# Changing a minibinder against a Colwelliaceae HPF/RaiA family protein

Target, an HPF/RaiA family ribosome-associated protein (possibly one domain of it): MKIKVQNDLIDIDQSITEYIQRMLRLGLSKYSTNISSINFLVSRVKEQRDKDDKHCVLTITLVNRENIVAEETQPDLNFAIDRVIQKATRKITRKLLS

Starting binder, 91 residues: MSEEERIAELLARIERLFDRLKRRVKARLRAEAGTAAADRLFDLWEQASRIYQRAIAYRYRNADSGNLGEVLRRLREYYARLEEIERELDR

Computed backbone of the complex, before any changes:
């Protein structure tokens, strides 16, 4: 299970990238044998009145070569990560049951 | 209770324990991000994840193993190892 984190936040460092990788491994752990690769993109949404929203795009390629995409925008990065993983796991479960 | 039913029950117990461990590790990784404690917590999680994957393979891998007693013994061992990790988490 390969994980790539693409970070478009100007002031983000390597420690936040490692943190995101850990959260993805933890959140998707039950599906690790079904997942070929994970791509996670986080970017800062252009602000209006000093908003600091984070936009997360989680792209998962399954071993059967199907792709799953989930995205979420939230001011809190942890909540955005939780929501996008939750959306992705629902889609994975649906495809594995069919 | 048949051996097949005991295996199914034990796998369900392993599933519940793993889910509990996941919730606890997630909360602590968030609170302790970027610290040496986070490294230790994630290392424990990786150990638990490997044990879980070995255990759950009995559910999906060919049920024709023919030695249900050995399957039960291994699953009980995996469950005990997960309990040890949970105890380490409590410290």

The site follows a target helix bearing Tyr19, Arg22, Met23, Arg25 and Leu26 into a loop with Ser29 and Lys30. Target Asn78 and Asp82 lie alongside, and the binder covers this surface with its first two helices. Nothing here has been assayed: all structures and effects on binding are a model's predictions.

Each variant is made from the running best and compared with it. Changed residues are always the binder's.

## 1. Binder Val25

Leucine goes in place of Val25, which rests against target Leu26 from the first helix. Computed binding goes down sharply, and no reliable complex emerges. The longer side chain may crowd a close fit.

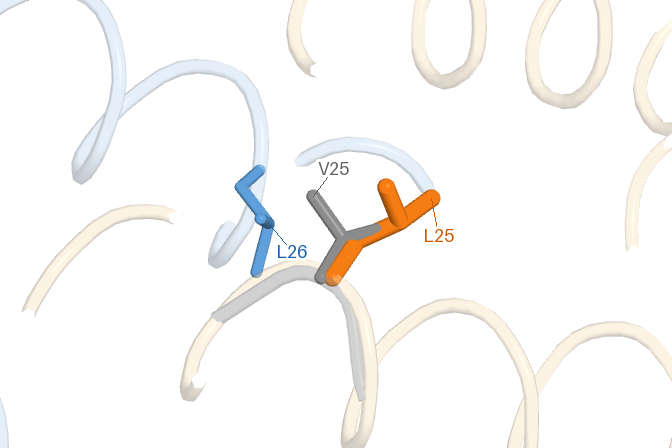
Leucine in place of Val25 by target Leu26, laid onto the earlier pose, with the old side chain gray, the new one orange and the target blue. The close-ups each come from a single predicted structure, whose polar contacts are dashed; the description keeps to bonds found in a majority of the models.

## 2. Binder Lys26, Arg30 and Ala38

This variant has threonine in place of Lys26, lysine in place of Arg30 and glutamate in place of Ala38. Lys26 and Arg30 both form salt bridges with target Asp82. Lys26 also lies on target Leu26, Arg30 meets target Tyr19, Met23 and Asn78, and Ala38 grazes target Arg22.

The variant comes out far behind in the prediction, with its placement uncertain. Disturbing both partners of Asp82 is a plausible cause, though the changes cannot be separated.

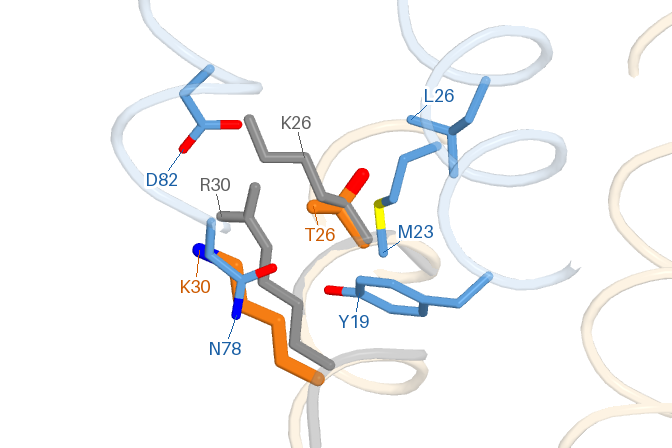
Lysine in place of Arg30 and threonine in place of Lys26, laid onto the earlier pose near target Tyr19, Leu26 and Asp82.

## 3. Binder Glu15, Arg30 and Asp39

Leucine goes in place of Glu15, valine in place of Arg30 and glutamate in place of Asp39. The old residues form salt bridges with target Lys30, Asp82 and Arg22, respectively, and Asp39 sits near the like-charged target Glu18.

Together the changes are predicted to weaken binding greatly, leaving no dependable pose. Leucine and valine cannot pair with charges, which may account for the loss.

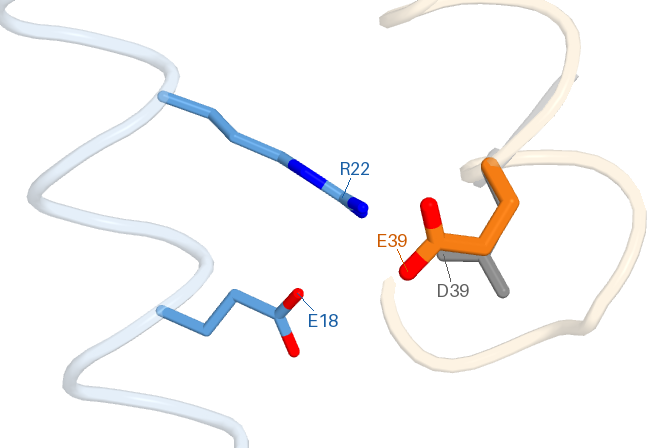
Glutamate in place of Asp39, laid onto the earlier pose near target Glu18 and Arg22.

## 4. Binder Glu46

The change is leucine in place of Glu46, a second-helix residue that only brushes target Arg25. It is expected to hurt badly, and the model cannot place the binder with confidence. So faint a contact does not explain this, although charge attraction to the arginine might matter.

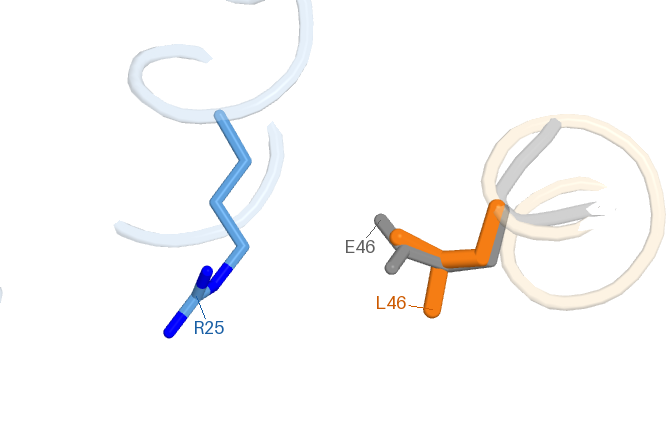
Leucine in place of Glu46, laid onto the earlier pose beside target Arg25.

## 5. Binder Ala38, Trp45 and Tyr60

The second helix takes asparagine in place of Ala38, phenylalanine in place of Trp45 and arginine in place of Tyr60. Trp45 lies against target Leu26 and Ser29, Ala38 skims target Arg22, and Tyr60 has no lasting contact.

This variant comes out ahead in the prediction and becomes the running best. Phe45 keeps the old contacts and adds target Arg25, while Asn38 and Arg60 make little or no contact. Binder Lys22 and Arg30 gain hydrogen bonds to target Ser29 and Asn78, respectively, and binder Ala33 leaves target Tyr19. The smaller ring may seat better, but this variant alone cannot assign credit.

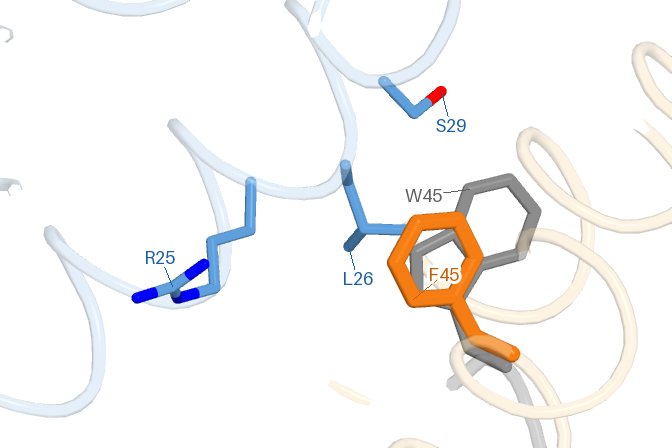
Phenylalanine in place of Trp45, with target Arg25, Leu26 and Ser29.

## 6. Binder Phe45

Tyrosine goes in place of Phe45, whose ring contacts target Arg25, Leu26 and Ser29. Computed binding falls steeply. Tyr45 still lies on Arg25 and Leu26, and it hydrogen-bonds to Ser29 and the Arg25 backbone. Those bonds may not repay the cost of fitting a hydroxyl here and stripping it of water.

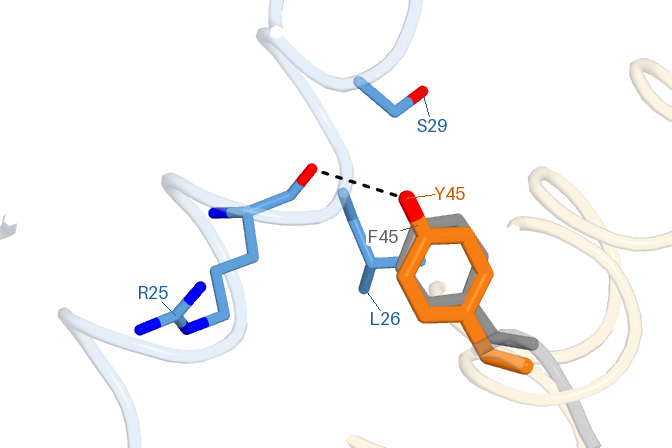
Tyrosine in place of Phe45, with target Arg25, Leu26 and Ser29.

## 7. Binder Phe45

Here leucine stands in place of Phe45, the ring against target Arg25, Leu26 and Ser29. The change is predicted to diminish binding greatly, and no trustworthy pose results. Hydrophobicity alone seems insufficient, perhaps because a branched chain cannot copy a flat ring.

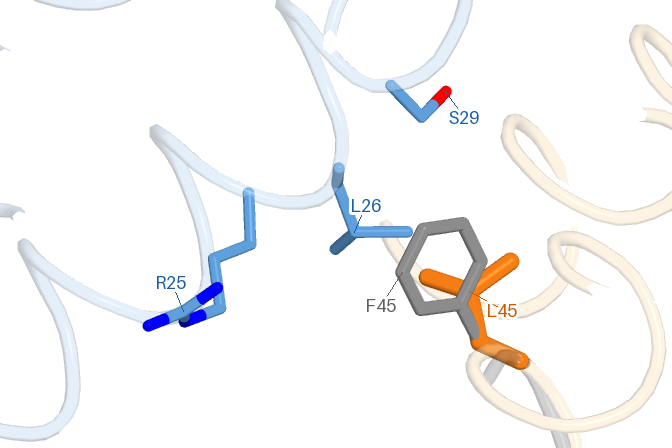
Leucine in place of Phe45, laid onto the earlier pose by target Arg25, Leu26 and Ser29.

## 8. Binder Lys22

Alanine goes in place of Lys22, which lies on target Leu26 and hydrogen-bonds to target Ser29. The change is predicted to strengthen binding, so it joins the running best.

Ala22 hardly reaches Leu26, and binder Arg30 loses its hydrogen bond to the target Asn78 backbone, so the contacts do not explain the gain. Alanine may stabilize the helix, or removing a positive charge near target Lys30 may ease repulsion.

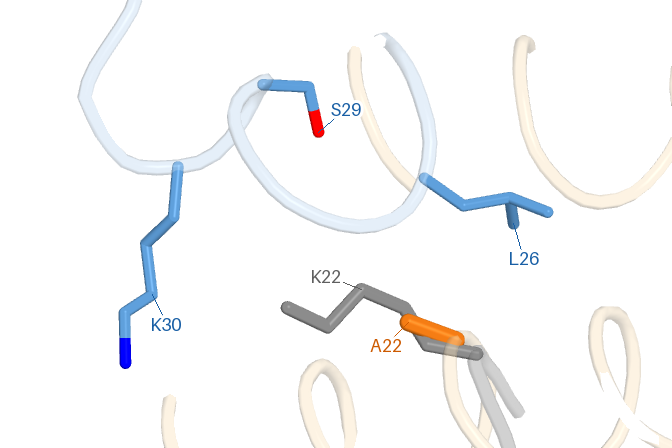
Alanine in place of Lys22, with target Leu26, Ser29 and Lys30.

## 9. Binder Lys26, Phe42 and Arg60

This variant carries arginine in place of Lys26, tyrosine in place of Phe42 and alanine in place of Arg60. Lys26 now lies across target Met23 and Leu26 while pairing with target Asp82. Phe42 rests on target Arg22 and Arg25, and Arg60 just reaches target Thr33.

Computed binding drops a long way, and the pose is unresolved. The first two changes preserve charge or ring but add bulk, which may not fit. No single change can be blamed.

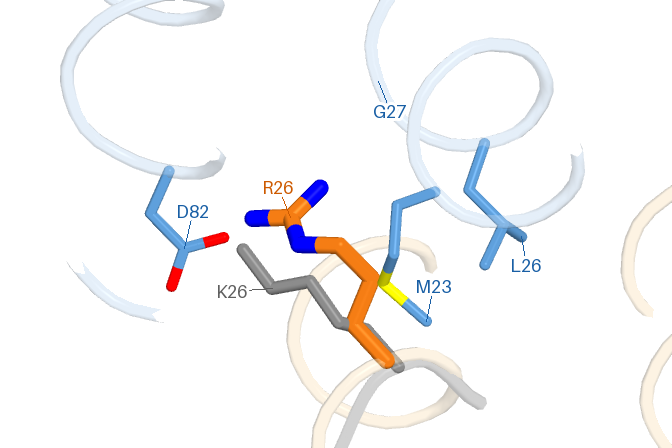
Arginine in place of Lys26, with target Met23, Leu26 and Asp82.

## 10. Binder Val25

Threonine goes in place of Val25, next to target Leu26. Predicted binding stays about level, and the running best keeps valine. Thr25 holds the contact, although binder Lys26 slips off that leucine. Threonine shares valine's compact, branched shape and leucine does not, suggesting that shape counts more than polarity here.

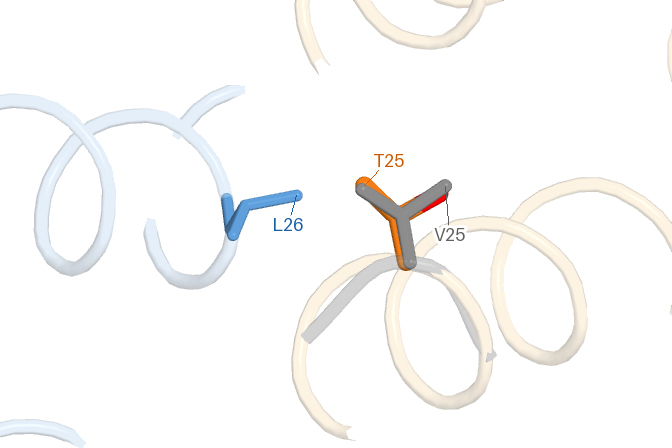
Threonine in place of Val25 beside target Leu26.

## 11. Binder Asp39, Phe45 and Ser49

The changes are glutamate in place of Asp39, leucine in place of Phe45 and threonine in place of Ser49. Asp39 pairs with target Arg22, Phe45 covers target Arg25, Leu26 and Ser29, and Ser49 grazes that serine.

The variant lands far behind in the prediction, without a settled pose. Leu45 did similar damage alone in variant 7, so little can be learned about the other two changes.

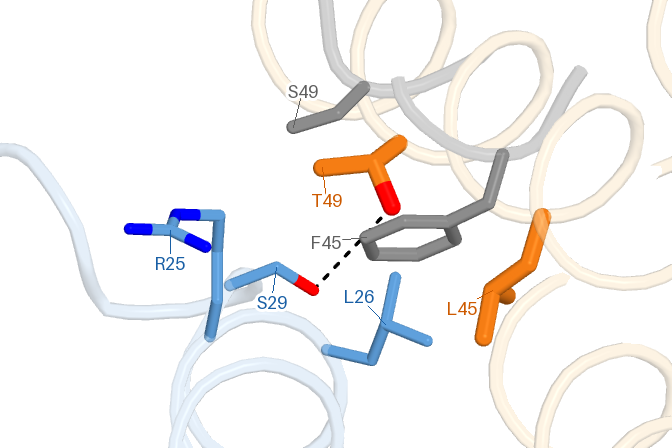
Leucine in place of Phe45 and threonine in place of Ser49, with target Arg25, Leu26 and Ser29.

## 12. Binder Asp19, Phe42 and Gln53

Glutamate goes in place of Asp19, lysine in place of Phe42 and arginine in place of Gln53. Asp19 pairs with target Lys30, Phe42 lies on target Arg22 and Arg25, and Gln53 hydrogen-bonds to the target Ser29 backbone.

The combination is expected to hurt severely, and the binder's position is uncertain. Adding positive charges beside an already positive stretch of the target is a possible cause.

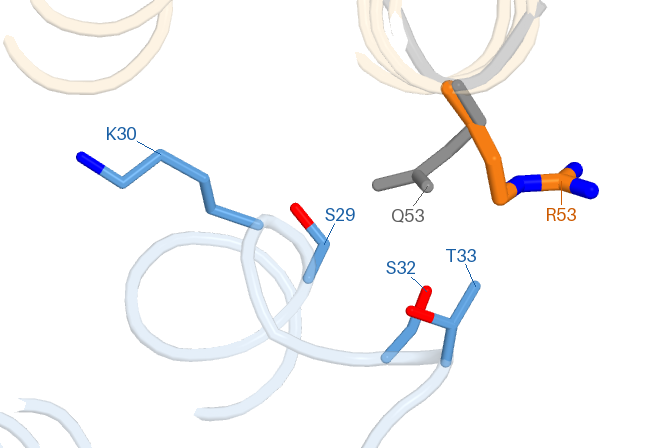
Arginine in place of Gln53, laid onto the earlier pose near target Ser29, Lys30 and Ser32.

## 13. Binder Arg59

Histidine goes in place of Arg59, a second-helix residue with no persistent target contact. Computed binding is essentially unchanged, and the change is not kept. His59 also stays clear of the target, which probably explains the tolerance.

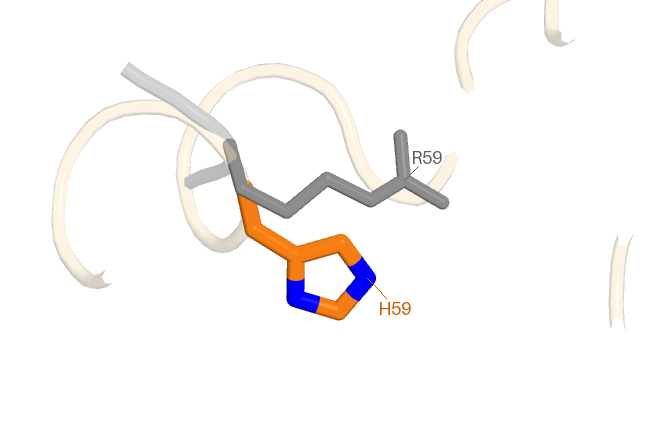
Histidine in place of Arg59, with no target residue near enough to draw.

## 14. Binder Phe18, Asn38 and Phe45

This variant has methionine in place of Phe18, serine in place of Asn38 and tyrosine in place of Phe45. Phe18 leans on target Lys30, Asn38 brushes target Arg22, and Phe45 meets target Arg25, Leu26 and Ser29.

It comes out behind in the prediction. Met18 makes no stable contact, Ser38 remains marginal, and Tyr45 keeps Leu26 and hydrogen-bonds to Ser29 but leaves Arg25. Binder Arg30 loses target Tyr19, while binder Leu29, Phe42 and Gln53 gain contacts. Tyr45 is a likely contributor, given variant 6.

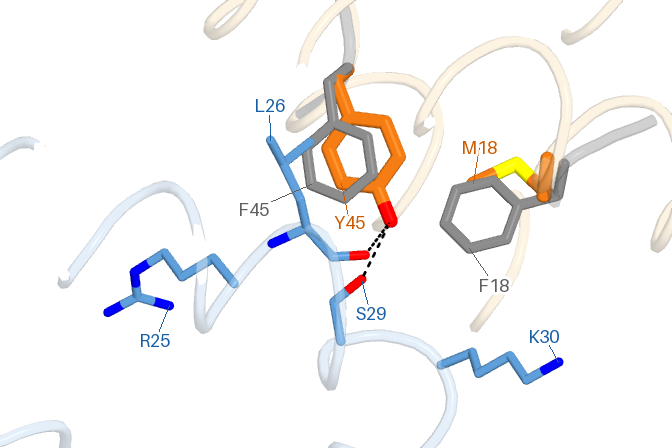
Tyrosine in place of Phe45 and methionine in place of Phe18, with target Arg25, Leu26, Ser29 and Lys30.

## 15. Binder Phe45

Tryptophan, the starting residue, goes in place of Phe45 against target Arg25, Leu26 and Ser29. Computed binding goes down. Trp45 keeps Leu26 and Ser29 but misses Arg25, suggesting that the larger ring fits less well and that Phe45 contributed to the gain in variant 5.

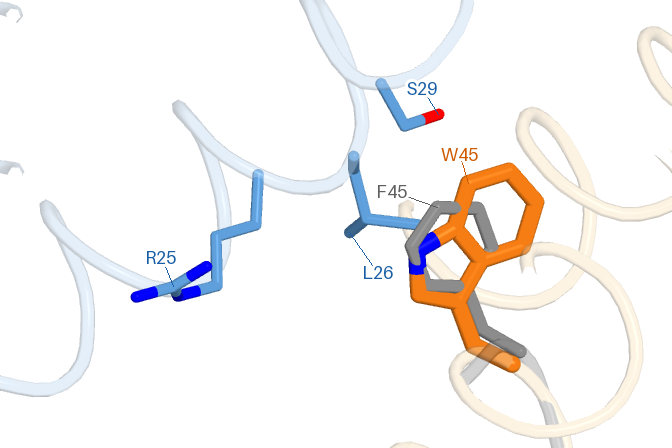
Tryptophan in place of Phe45, with target Arg25, Leu26 and Ser29.

## 16. Binder Phe45

Serine goes in place of Phe45, the ring spanning target Arg25, Leu26 and Ser29. This is predicted to weaken binding. Ser45 reaches only Leu26, and the interface shifts: binder Leu29 leaves target Met23, and binder Arg30 trades target Tyr19 for target Phe79. Serine probably leaves space unfilled, though the contacts do not explain why it costs less than leucine.

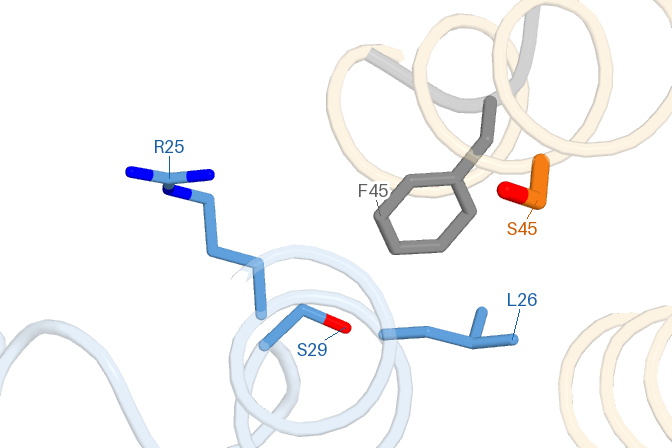
Serine in place of Phe45, with target Arg25, Leu26 and Ser29.

## 17. Binder Asp19, Lys26 and Leu29

The first helix takes tryptophan in place of Asp19, histidine in place of Lys26 and methionine in place of Leu29. Asp19 pairs with target Lys30, Lys26 pairs with target Asp82 across target Met23 and Leu26, and Leu29 rests on Met23.

Predicted binding is greatly diminished, and no convincing complex forms. Two salt bridges are probably lost, since tryptophan is uncharged and histidine is short and mostly neutral, but the individual effects are unknown.

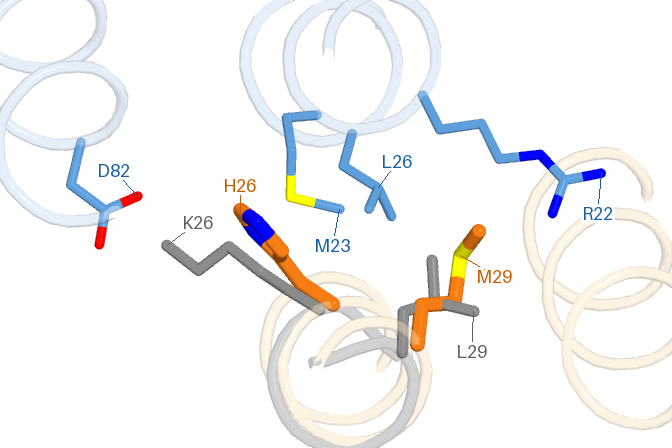
Histidine in place of Lys26 and methionine in place of Leu29, laid onto the earlier pose near target Met23, Leu26 and Asp82.

## 18. Binder Phe45

Leucine goes in place of Phe45, now with Ala22 present and the ring still on target Arg25, Leu26 and Ser29. The variant falls far behind in the prediction and lacks a reliable pose. As in variant 7, leucine's shape appears unsuited to this spot.

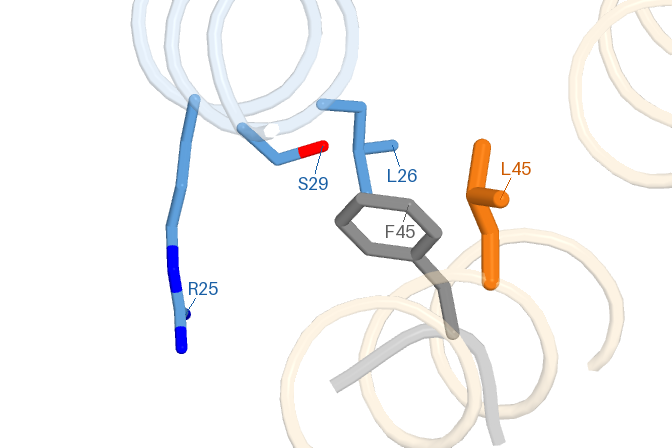
Leucine in place of Phe45, with target Arg25, Leu26 and Ser29.

## 19. Binder Lys26

Leucine goes in place of Lys26, which crosses target Met23 and Leu26 to pair with target Asp82. Computed binding goes down heavily. The new leucine keeps both hydrophobic contacts but cannot form the salt bridge. Binder Arg30 also loses its packing on target Tyr19 and its hydrogen bond to target Asn78. Lysine's charged tip and slender stem probably both matter here.

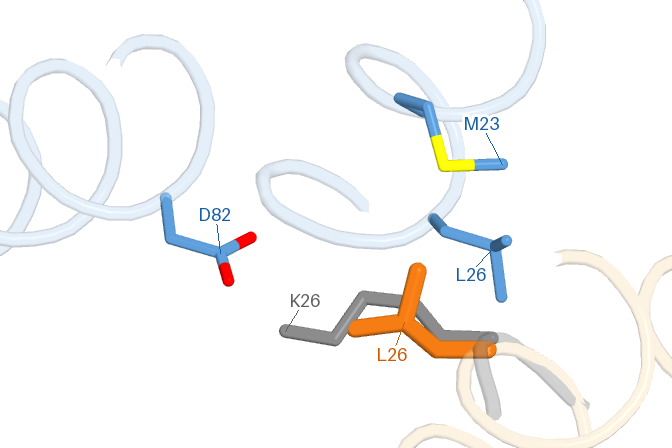
Leucine in place of Lys26, with target Met23, Leu26 and Asp82.

## The resulting design

The overall best is variant 8: MSEEERIAELLARIERLFDRLARRVKARLRAEAGTAANDRLFDLFEQASRIYQRAIAYRRRNADSGNLGEVLRRLREYYARLEEIERELDR

It carries Ala22, Asn38, Phe45 and Arg60. It comes out ahead of the starting binder in the prediction, and its interface is modelled with confidence.

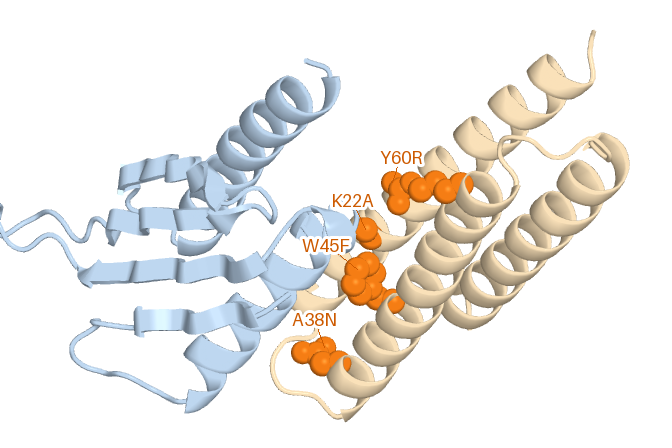
The whole final complex, with the target pale blue, the binder pale orange and side chains that differ from the start as orange spheres.

## What this target wants

The predictions favor closely fitted side chains around target Leu26. Binder position 45 does best with phenylalanine, which also reaches target Arg25 and Ser29. Position 25 suits a compact valine or threonine, and position 22 does better with alanine than lysine.

Around this core, the predictions favor keeping complementary charges. Binder Lys26 and Arg30 meet target Asp82, binder Glu15 and Asp19 meet target Lys30, and binder Asp39 meets target Arg22. Binder Phe18, Leu29, Phe42 and Tyr52 add packing, and Gln53 adds a hydrogen bond to the target backbone. Of these, only Lys26 is tested alone, so the case for the others is less certain.

The predictions argue against leucine at binder positions 25, 26, 45 and 46, and against tyrosine, tryptophan or serine at 45. Extra positive charge facing the target's arginines and Lys30 also looks risky, though that remains an inference.